The site on the antibiotic biosynthesis monooxygenase of Gaiella occulta posed a mixed chemical problem: acidic and basic side chains lay close together, beside a largely nonpolar surface of helices and strand. An antibody Fv directed at this site was varied one substitution at a time, and each design was compared with the best so far, the current lead. All structures and effects on binding came from computational prediction, and none was measured in a laboratory.

Target sequence: MQALEMARFRVAPERVTEMREKRKVALEALRGEFPGLVSEQLVRLDERTWMDLIVWDTRETADTAAERAPQIPEAAAYFGALDEVVAMEHGEVVHSG

Starting Fv: VH: EVQLVQSGAEVKKPGASVKVSCKASGYTFTNYDMYWVRQAPGQGLEWIGEIDPKKGKANFNEKFKSRATLTVDTSTSTAYLELSSLRSEDTAVYYCARSAETEYWGQGTLVTVSS VL: DIQMTQSPSSLSASVGDRVTITCKASQNIYWFLAWFQQKPGKAPKGLIRSVSTLQSGVPSRFSGSGSGTDFTLTISSLQPEDFATYYCQQSLELPLTFGQGTKVEIK

Structure prediction before any mutation:
């Protein structure tokens, strides 16, 4: 059963370019480390609030990725480009169109 | 250079209210949340709440929710913490800070509550 | 609420020593962990954000590691200016919570 990771975070407008560059590099590293990363979307909710939507092949893969990500240099660099996290949640994907 | 400059020390009686100000400079005030933290003498750090200065929306630690008010004045880039119904255990240094994991803190405001 | 527990509560060390402080969260906080330094009479100062990212101007002798519930702050070679109290803080969910602090004293 696929899992959806939902991370809502903030980044000041002047830091958005850095955040997006580091996110791109982080995702390349994560796909290499975790083949179970199915898809990703980055959503802007307002001028400084964003949401990462990541589909993982299983909840176990999602949990393992979250546990190991801080030791992956590219992922850590991306985390450091965020000003704050508003929420971090996981859900089960019960239907996809 | 980012600076957070707080109002001066206050001495209050139990049951009174206090309003601490935090004037921000060196960055776009509405781009970052303002956090409030306190530290009783010889004690650790306790989060009071946060405010989104653009939307004016605040979130509070439940411990303070009934007595604390967070406001901002975007025209002066100033955040305010008001704490009412003061008790002796509210004696503490009150800090403002920019964002949750920030390197930028105000200098602190000592509030003393005594009979 | 997420409880943060630091160990030790205090320690004595000599200049040049390697110092390790641990922080345990009562539940998984992923990488939403920061470290702060506070000297007597001063406001806290951010050291590390997101487990391992040094804040601006923080010397490279400071490092952070860990994930999930177990986190470590390390000072590789203690300097005279490092005598302070250190706090960990989780930023995953409200209310934000701090560890009780670890006081580092010179021997």
């Amino acid at each position: 059963m696929q899992a959806l990771e939902m991370a809502r975070f903030r980044v000041a407008p002047e830091r958005v370019t850095e955040m997006r560059e580091k996110r791109k590099v982080a995702l390349e590293a994560l796909r290499g480390e975790f083949p179970g990363l199915v898809s990703e979307q980055l959503v802007r909710l307002d001028e400084r609030t964003w949401m990462d939507l990541i589909v993982w092949d299983t909840r176990e893969t999602a949990d393992t990725a979250a546990e190991r990500a801080p030791q992956i240099p590219e992922a850590a660099a991306y985390f450091g480009a965020l000003d704050e996290v508003v929420a971090m949640e996981h859900g089960e994907v019960v239907h996809s169109g | 250079e980012v600076q957070l400059v707080q109002s001066g020390a206050e001495v209050k009686k139990p049951g009174a209210s206090v309003k601490v100000s935090c004037k921000a400079s060196g960055y776009t005030f509405t781009n970052y949340d303002m956090y409030w933290v306190r530290q009783a003498p010889g004690q650790g750090l306790e989060w009071i709440g946060e405010i989104d200065p653009k939307k004016g929306k605040a979130n509070f630690n439940e411990k303070f929710k009934s007595r604390a008010t967070l406001t901002v004045d975007t025209s002066t880039s100033t955040a305010y913490l008001e704490l009412s119904s003061l008790r002796s255990e509210d004696t503490a240094v009150y800090y403002c800070a920019r964002s949750a994991e920030t390197e930028y803190w105000g200098q602190g405001t000592l509030v003393t509550v005594s009979s | 609420d997420i409880q943060m527990t630091q160990s030790p509560s205090s320690l004595s060390a000599s200049v040049g020593d390697r110092v390790t402080i641990t922080c345990k969260a009562s539940q998984n906080i992923y990488w939403f962990l920061a470290w702060f330094q506070q000297k007597p009479g001063k406001a806290p100062k951010g050291l590390i954000r997101s487990v391992s990212t040094l804040q601006s101007g923080v010397p490279s002798r400071f490092s952070g590691s860990g994930s999930g519930t177990d986190f470590t702050l390390t000072i590789s070679s203690l300097q005279p200016e490092d005598f302070a109290t250190y706090y960990c803080q989780q930023s995953l969910e409200l209310p934000l919570t701090f560890g009780q602090g670890t006081k580092v004293e010179i021997k």

Numbering is sequential along each chain, and residues labelled heavy-chain or light-chain belong to the binder. In the starting model, the heavy chain faced the charged patch, including target Arg10, Glu14, Arg48 and Glu84, while light-chain aromatics covered target Pro70, Phe79 and Met88.

The interaction made by the heavy-chain p.Glu101Ser variant was predicted to gain considerable strength over the starting design. This CDR-H3 glutamate had no stable partner, whereas serine lightly contacted target Arg15, Gly80, Leu82 and Asp83. Light-chain Arg49 also gained a hydrogen bond to the backbone of target Gly80. Removing an unpaired carboxylate near target Asp83 probably eased repulsion and crowding. This design became the current lead.

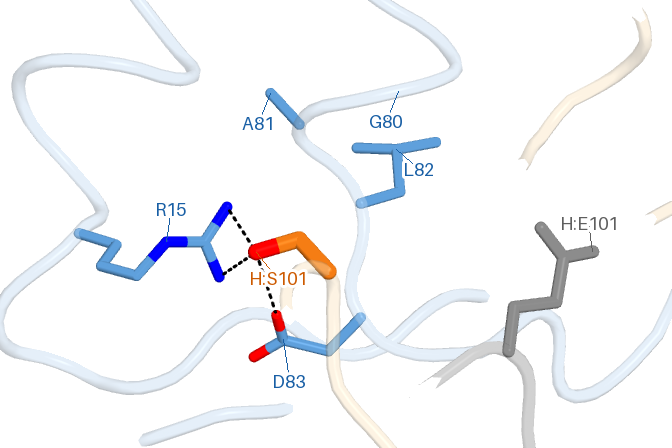
Heavy-chain p.Glu101Ser, with the old binder overlaid on the new pose, the old side chain gray, the new one orange, and target Arg15 and Gly80 to Asp83 blue. Here and below, any dashes link polar atoms that lie close in one sampled model; the text counts only contacts that most of the models share.

Light-chain p.Trp31Val was examined next, and it diminished predicted binding. The CDR-L1 tryptophan had spanned target Ala66, Pro70, Phe79 and Met88, of which valine reached only Pro70 and Phe79. The backbone hydrogen bond from light-chain Gly66 to target Gln71 also disappeared. A small hydrophobe apparently could not cover this broad surface.

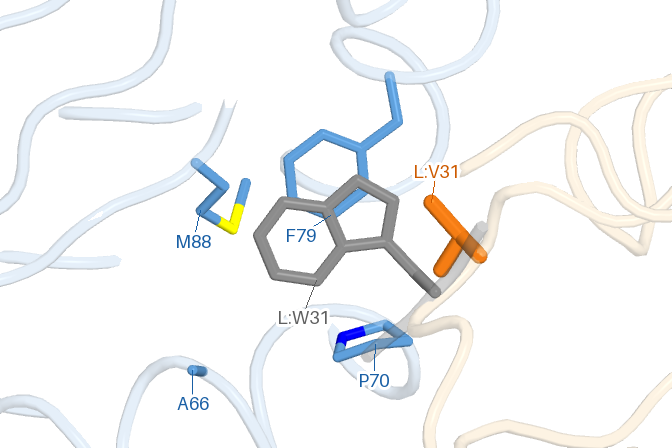
Light-chain p.Trp31Val with target Ala66, Pro70, Phe79 and Met88.

When light-chain p.Tyr30Val was introduced, the Fv was modelled as a much looser partner. The CDR-L1 tyrosine had rested against target Ala66 and Met88, but valine retained only Ala66, suggesting that the ring's reach to the methionine mattered.

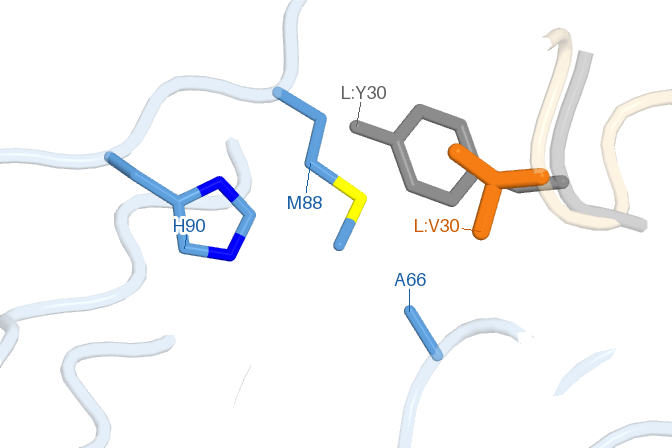
Light-chain p.Tyr30Val with target Ala66, Met88 and His90.

Predicted binding deteriorated sharply after heavy-chain p.Tyr32Val. This CDR-H1 tyrosine had lain against target Ala12, Glu14 and Asp83 and hydrogen-bonded to Glu14. The variant could not be placed reliably on the target, so loss of the ring and hydroxyl was a plausible but unconfirmed cause.

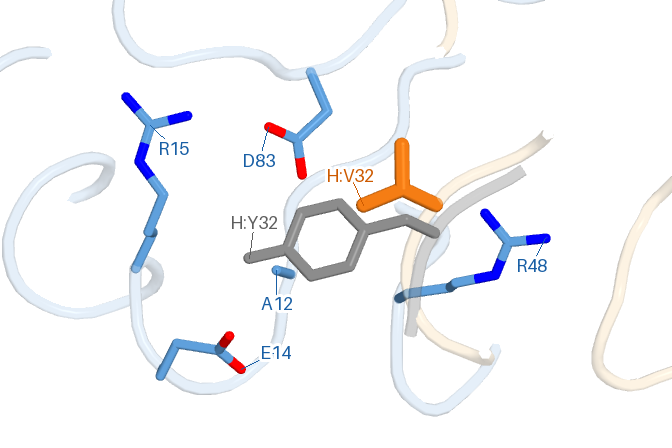
Heavy-chain p.Tyr32Val with target Ala12, Glu14 and Asp83.

The computed interaction of the heavy-chain p.Ala100Ser variant gained strength over the current lead. The CDR-H3 alanine had sat against target Asp83, which serine only grazed, while light-chain Leu92 gained contact with target Met88. A small polar group may have suited the acidic surroundings, although the local contacts offered no clear explanation. The substitution was carried forward.

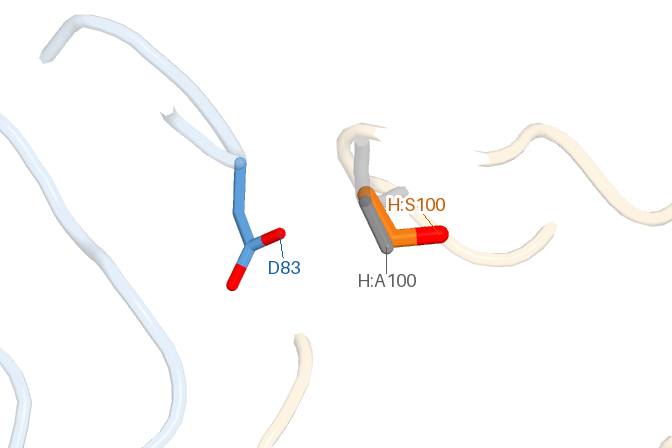
Heavy-chain p.Ala100Ser with target Asp83.

Heavy-chain p.Ser100Thr was then examined, and it greatly diminished predicted binding. Both residues made only marginal contact with target Asp83, but neighbouring heavy-chain Ser101 lost its packing against target Ala81. As alanine and serine both fared better, the branched side chain may have disturbed the loop.

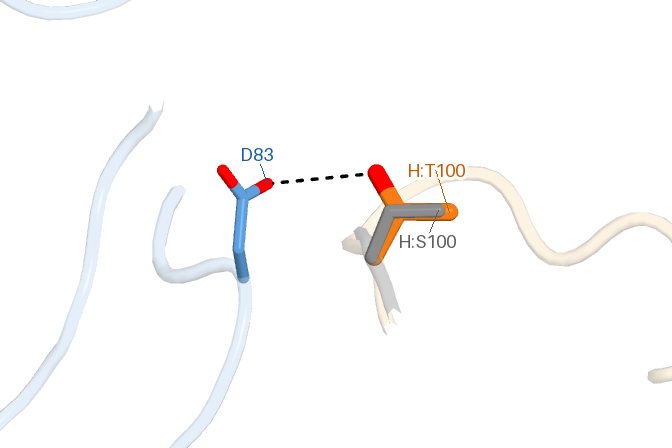
Heavy-chain p.Ser100Thr with target Asp83.

With light-chain p.Arg49His, the Fv was predicted to be a looser partner. This framework arginine had hydrogen-bonded to the backbone of target Gly80 and Leu82, whereas histidine merely brushed Ala76 and Gly80. Heavy-chain Ser101 also traded contacts with target Ala81 and Asp83 for Gly80, and light-chain Thr53 lost its bond to the target Ala76 backbone. This wider rearrangement may have contributed to the decline.

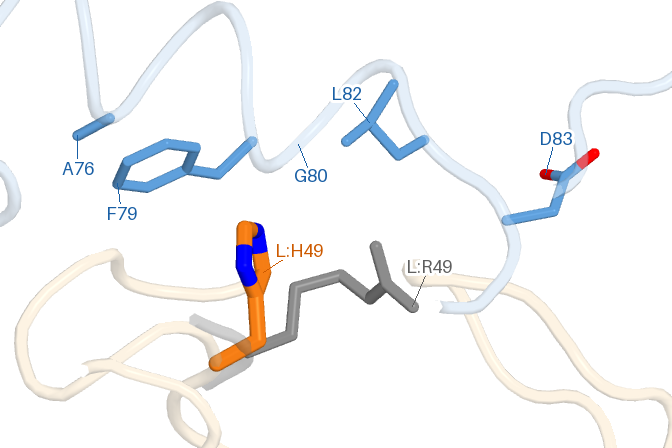
Light-chain p.Arg49His with target Ala76, Gly80 and Leu82.

Modelled binding remained comparable after heavy-chain p.Lys54Tyr. The CDR-H2 lysine's salt bridge to target Glu47 was lost, and tyrosine found no lasting partner. Elsewhere, light-chain Ser50 gained a bond to the target Phe79 backbone and light-chain Leu92 left target Met88. The bridge seemed either dispensable or compensated, and the current lead was retained.

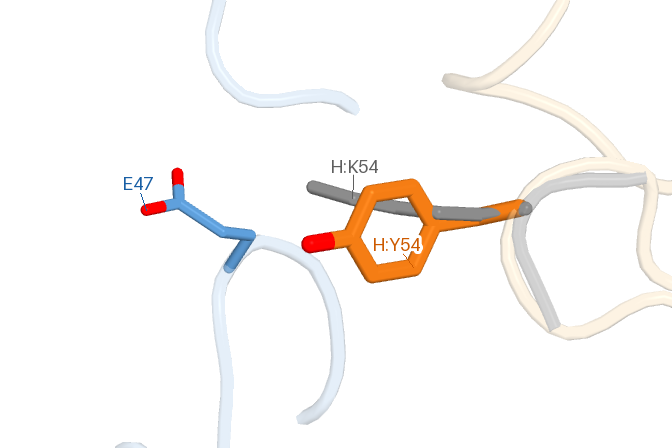
Heavy-chain p.Lys54Tyr with target Glu47.

The predicted interaction of the heavy-chain p.Ser101Thr variant lost strength against the current lead. Serine by now hydrogen-bonded to target Arg15 and Asp83, whereas threonine simply leaned against Arg15 and Ala81. Heavy-chain Ser100 gained a bond to target Asp83, but some light-chain packing against target Gly80, Phe79 and Met88 was lost. The added methyl group probably spoiled the hydrogen-bonding geometry.

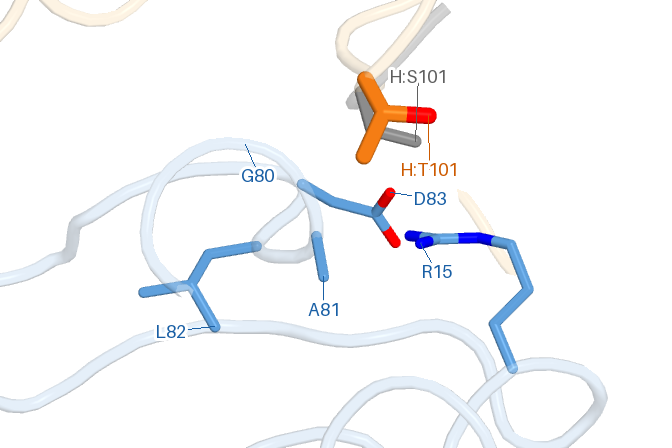
Heavy-chain p.Ser101Thr with target Arg15, Ala81 and Asp83.

Heavy-chain p.Ser99Arg was examined next, and it enhanced predicted binding. The CDR-H3 serine had hydrogen-bonded to target Glu84; arginine lay along that glutamate and formed a salt bridge with it. Because heavy-chain Asp33 and Glu50 were also near this carboxylate, the positive charge plausibly offset an acidic cluster. This design became the current lead.

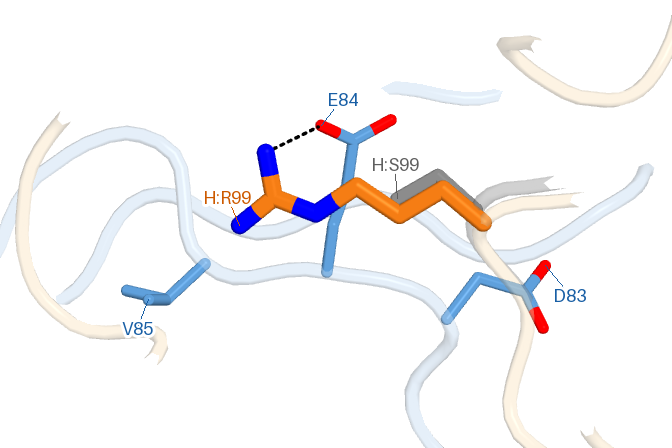
Heavy-chain p.Ser99Arg with target Asp83, Glu84 and Val85.

When light-chain p.Ser50Arg was introduced, the Fv was computed to be a looser partner. Arginine preserved the CDR-L2 serine's packing and hydrogen bond with target Phe79, while adding contact with target Gly80 and a bond to the target Leu82 backbone. These richer contacts did not explain the result, though partly burying a charge may have been costly.

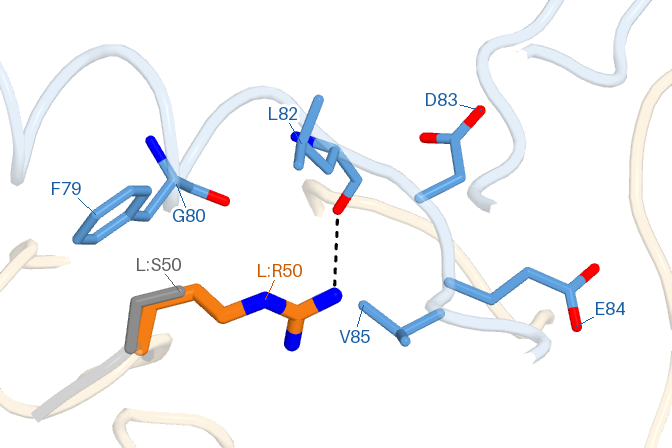
Light-chain p.Ser50Arg with target Phe79, Gly80 and Leu82.

Predicted binding remained comparable after light-chain p.Arg49Val. Valine gave up the bonds to the backbone of target Gly80 and Leu82 and only skimmed Gly80. Those bonds therefore appeared inessential here, and the earlier histidine penalty may have reflected that residue's shape or the different lead. The substitution was not adopted.

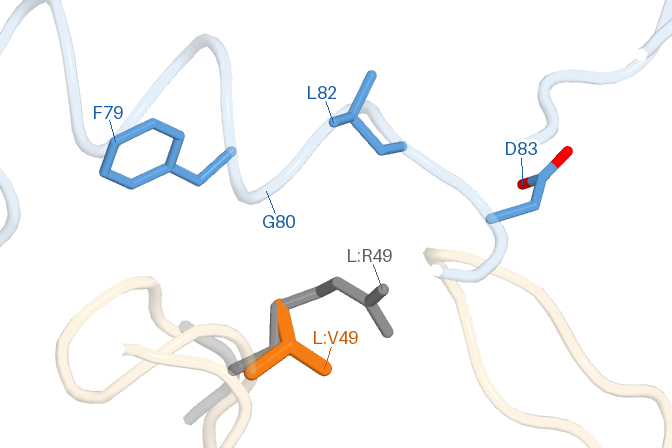
Light-chain p.Arg49Val with target Gly80 and Leu82.

The modelled interaction of the heavy-chain p.Lys54Tyr variant, now made alongside heavy-chain Arg99, kept the strength of the current lead. Again the salt bridge to target Glu47 vanished and tyrosine made no persistent contact, supporting a minor role for that pair. Lysine was retained.

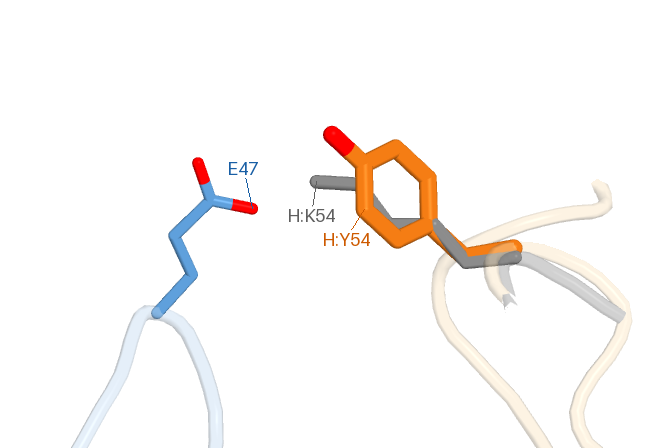
Heavy-chain p.Lys54Tyr with target Glu47.

Light-chain p.Val51Ile was examined, and predicted binding was essentially unaffected. Both CDR-L2 residues rested on target Pro70. Light-chain Tyr30 gained contact with target Ala66, while light-chain Ser67 lost contact with target Glu67. The extra carbon brought no evident benefit, and the current lead stood.

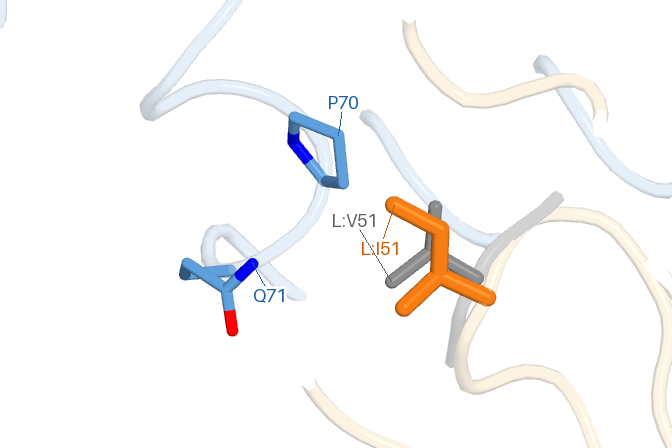
Light-chain p.Val51Ile with target Pro70 and Gln71.

With heavy-chain p.Asp33Asn, the Fv was predicted to be about as tight a partner as before. The CDR-H1 aspartate had formed salt bridges with target Arg10 and Arg48 but lay near target Glu84; asparagine made just a hydrogen bond to Arg48. Lost attraction and relieved repulsion may have cancelled. Aspartate was kept.

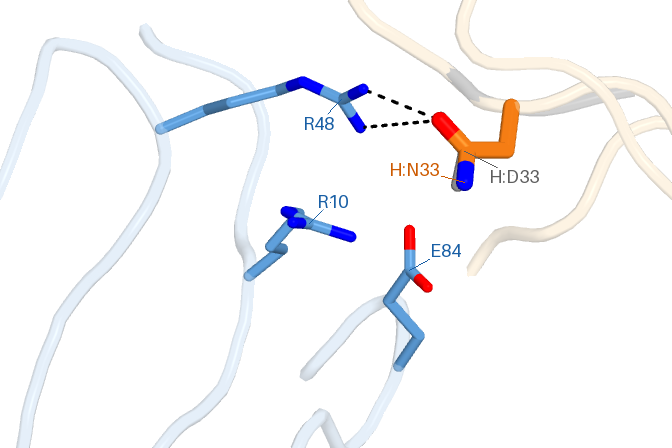
Heavy-chain p.Asp33Asn with target Arg10, Arg48 and Glu84.

Computed binding deteriorated after light-chain p.Tyr30Gly. Tyrosine had covered target Met88 and His90 in this lead, whereas glycine held no stable contact, and light-chain Trp31 exchanged target Met88 for Ala69. As with valine at this position, reduced coverage of the methionine was a likely cause.

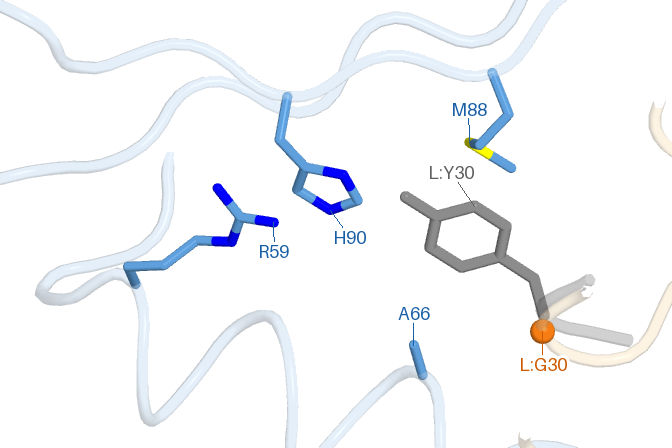
Light-chain p.Tyr30Gly with target Ala66, Met88 and His90.

The interaction made by the heavy-chain p.Glu50Arg variant was predicted to lose strength against the current lead. The CDR-H2 glutamate had sat near the like charge of target Glu84. Arginine paired with that residue but approached target Arg10, and heavy-chain Arg99 lost its own salt bridge. The substitution apparently replaced an existing ion pair while introducing a new repulsion.

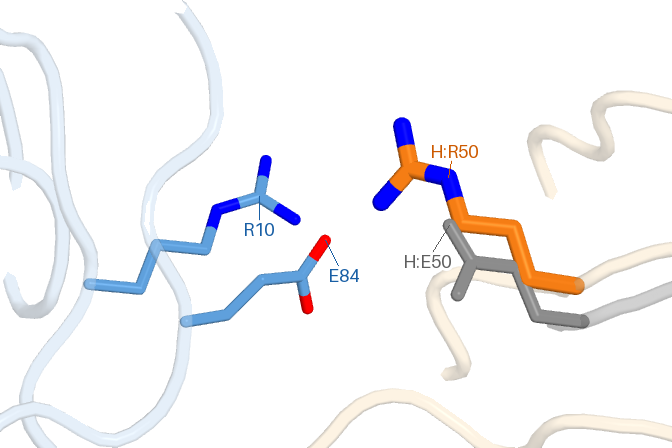
Heavy-chain p.Glu50Arg with target Arg10 and Glu84.

The best design overall carried heavy-chain p.Ser99Arg, p.Ala100Ser and p.Glu101Ser, all in CDR-H3. It was predicted to bind far better than the starting Fv, with a confidently modelled interface.

Final Fv: VH: EVQLVQSGAEVKKPGASVKVSCKASGYTFTNYDMYWVRQAPGQGLEWIGEIDPKKGKANFNEKFKSRATLTVDTSTSTAYLELSSLRSEDTAVYYCARRSSTEYWGQGTLVTVSS VL: DIQMTQSPSSLSASVGDRVTITCKASQNIYWFLAWFQQKPGKAPKGLIRSVSTLQSGVPSRFSGSGSGTDFTLTISSLQPEDFATYYCQQSLELPLTFGQGTKVEIK

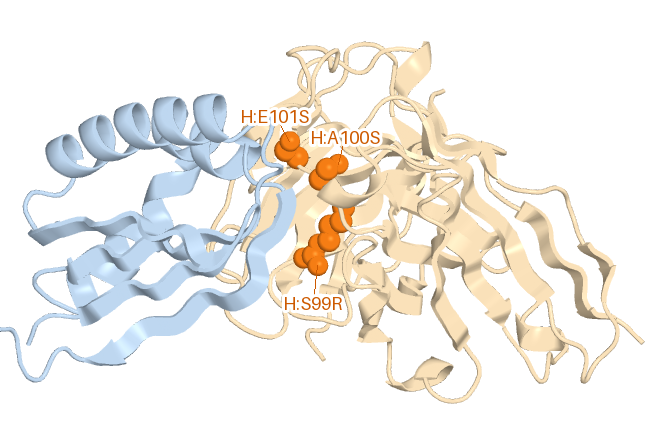
The final complex, with the target pale blue, the binder pale orange, and side chains differing from the start as orange spheres.

Taken together, the predictions favored a CDR-H3 matched to target Asp83 and Glu84: arginine at heavy-chain position 99 to pair with the glutamate, and small, unbranched serines at 100 and 101. They also favored keeping the aromatics, with heavy-chain Tyr32 against target Ala12 and Glu14, and light-chain Tyr30 and Trp31 over the surface around target Met88. Heavy-chain positions 33 and 54 and light-chain position 51 tolerated the substitutions tried, and light-chain position 49 tolerated valine, although histidine was disfavored. The models argued against shrinking those aromatics, placing glutamate at heavy-chain 101 or threonine at 100 or 101, and adding arginine at position 50 of either chain, even though it made new contacts there.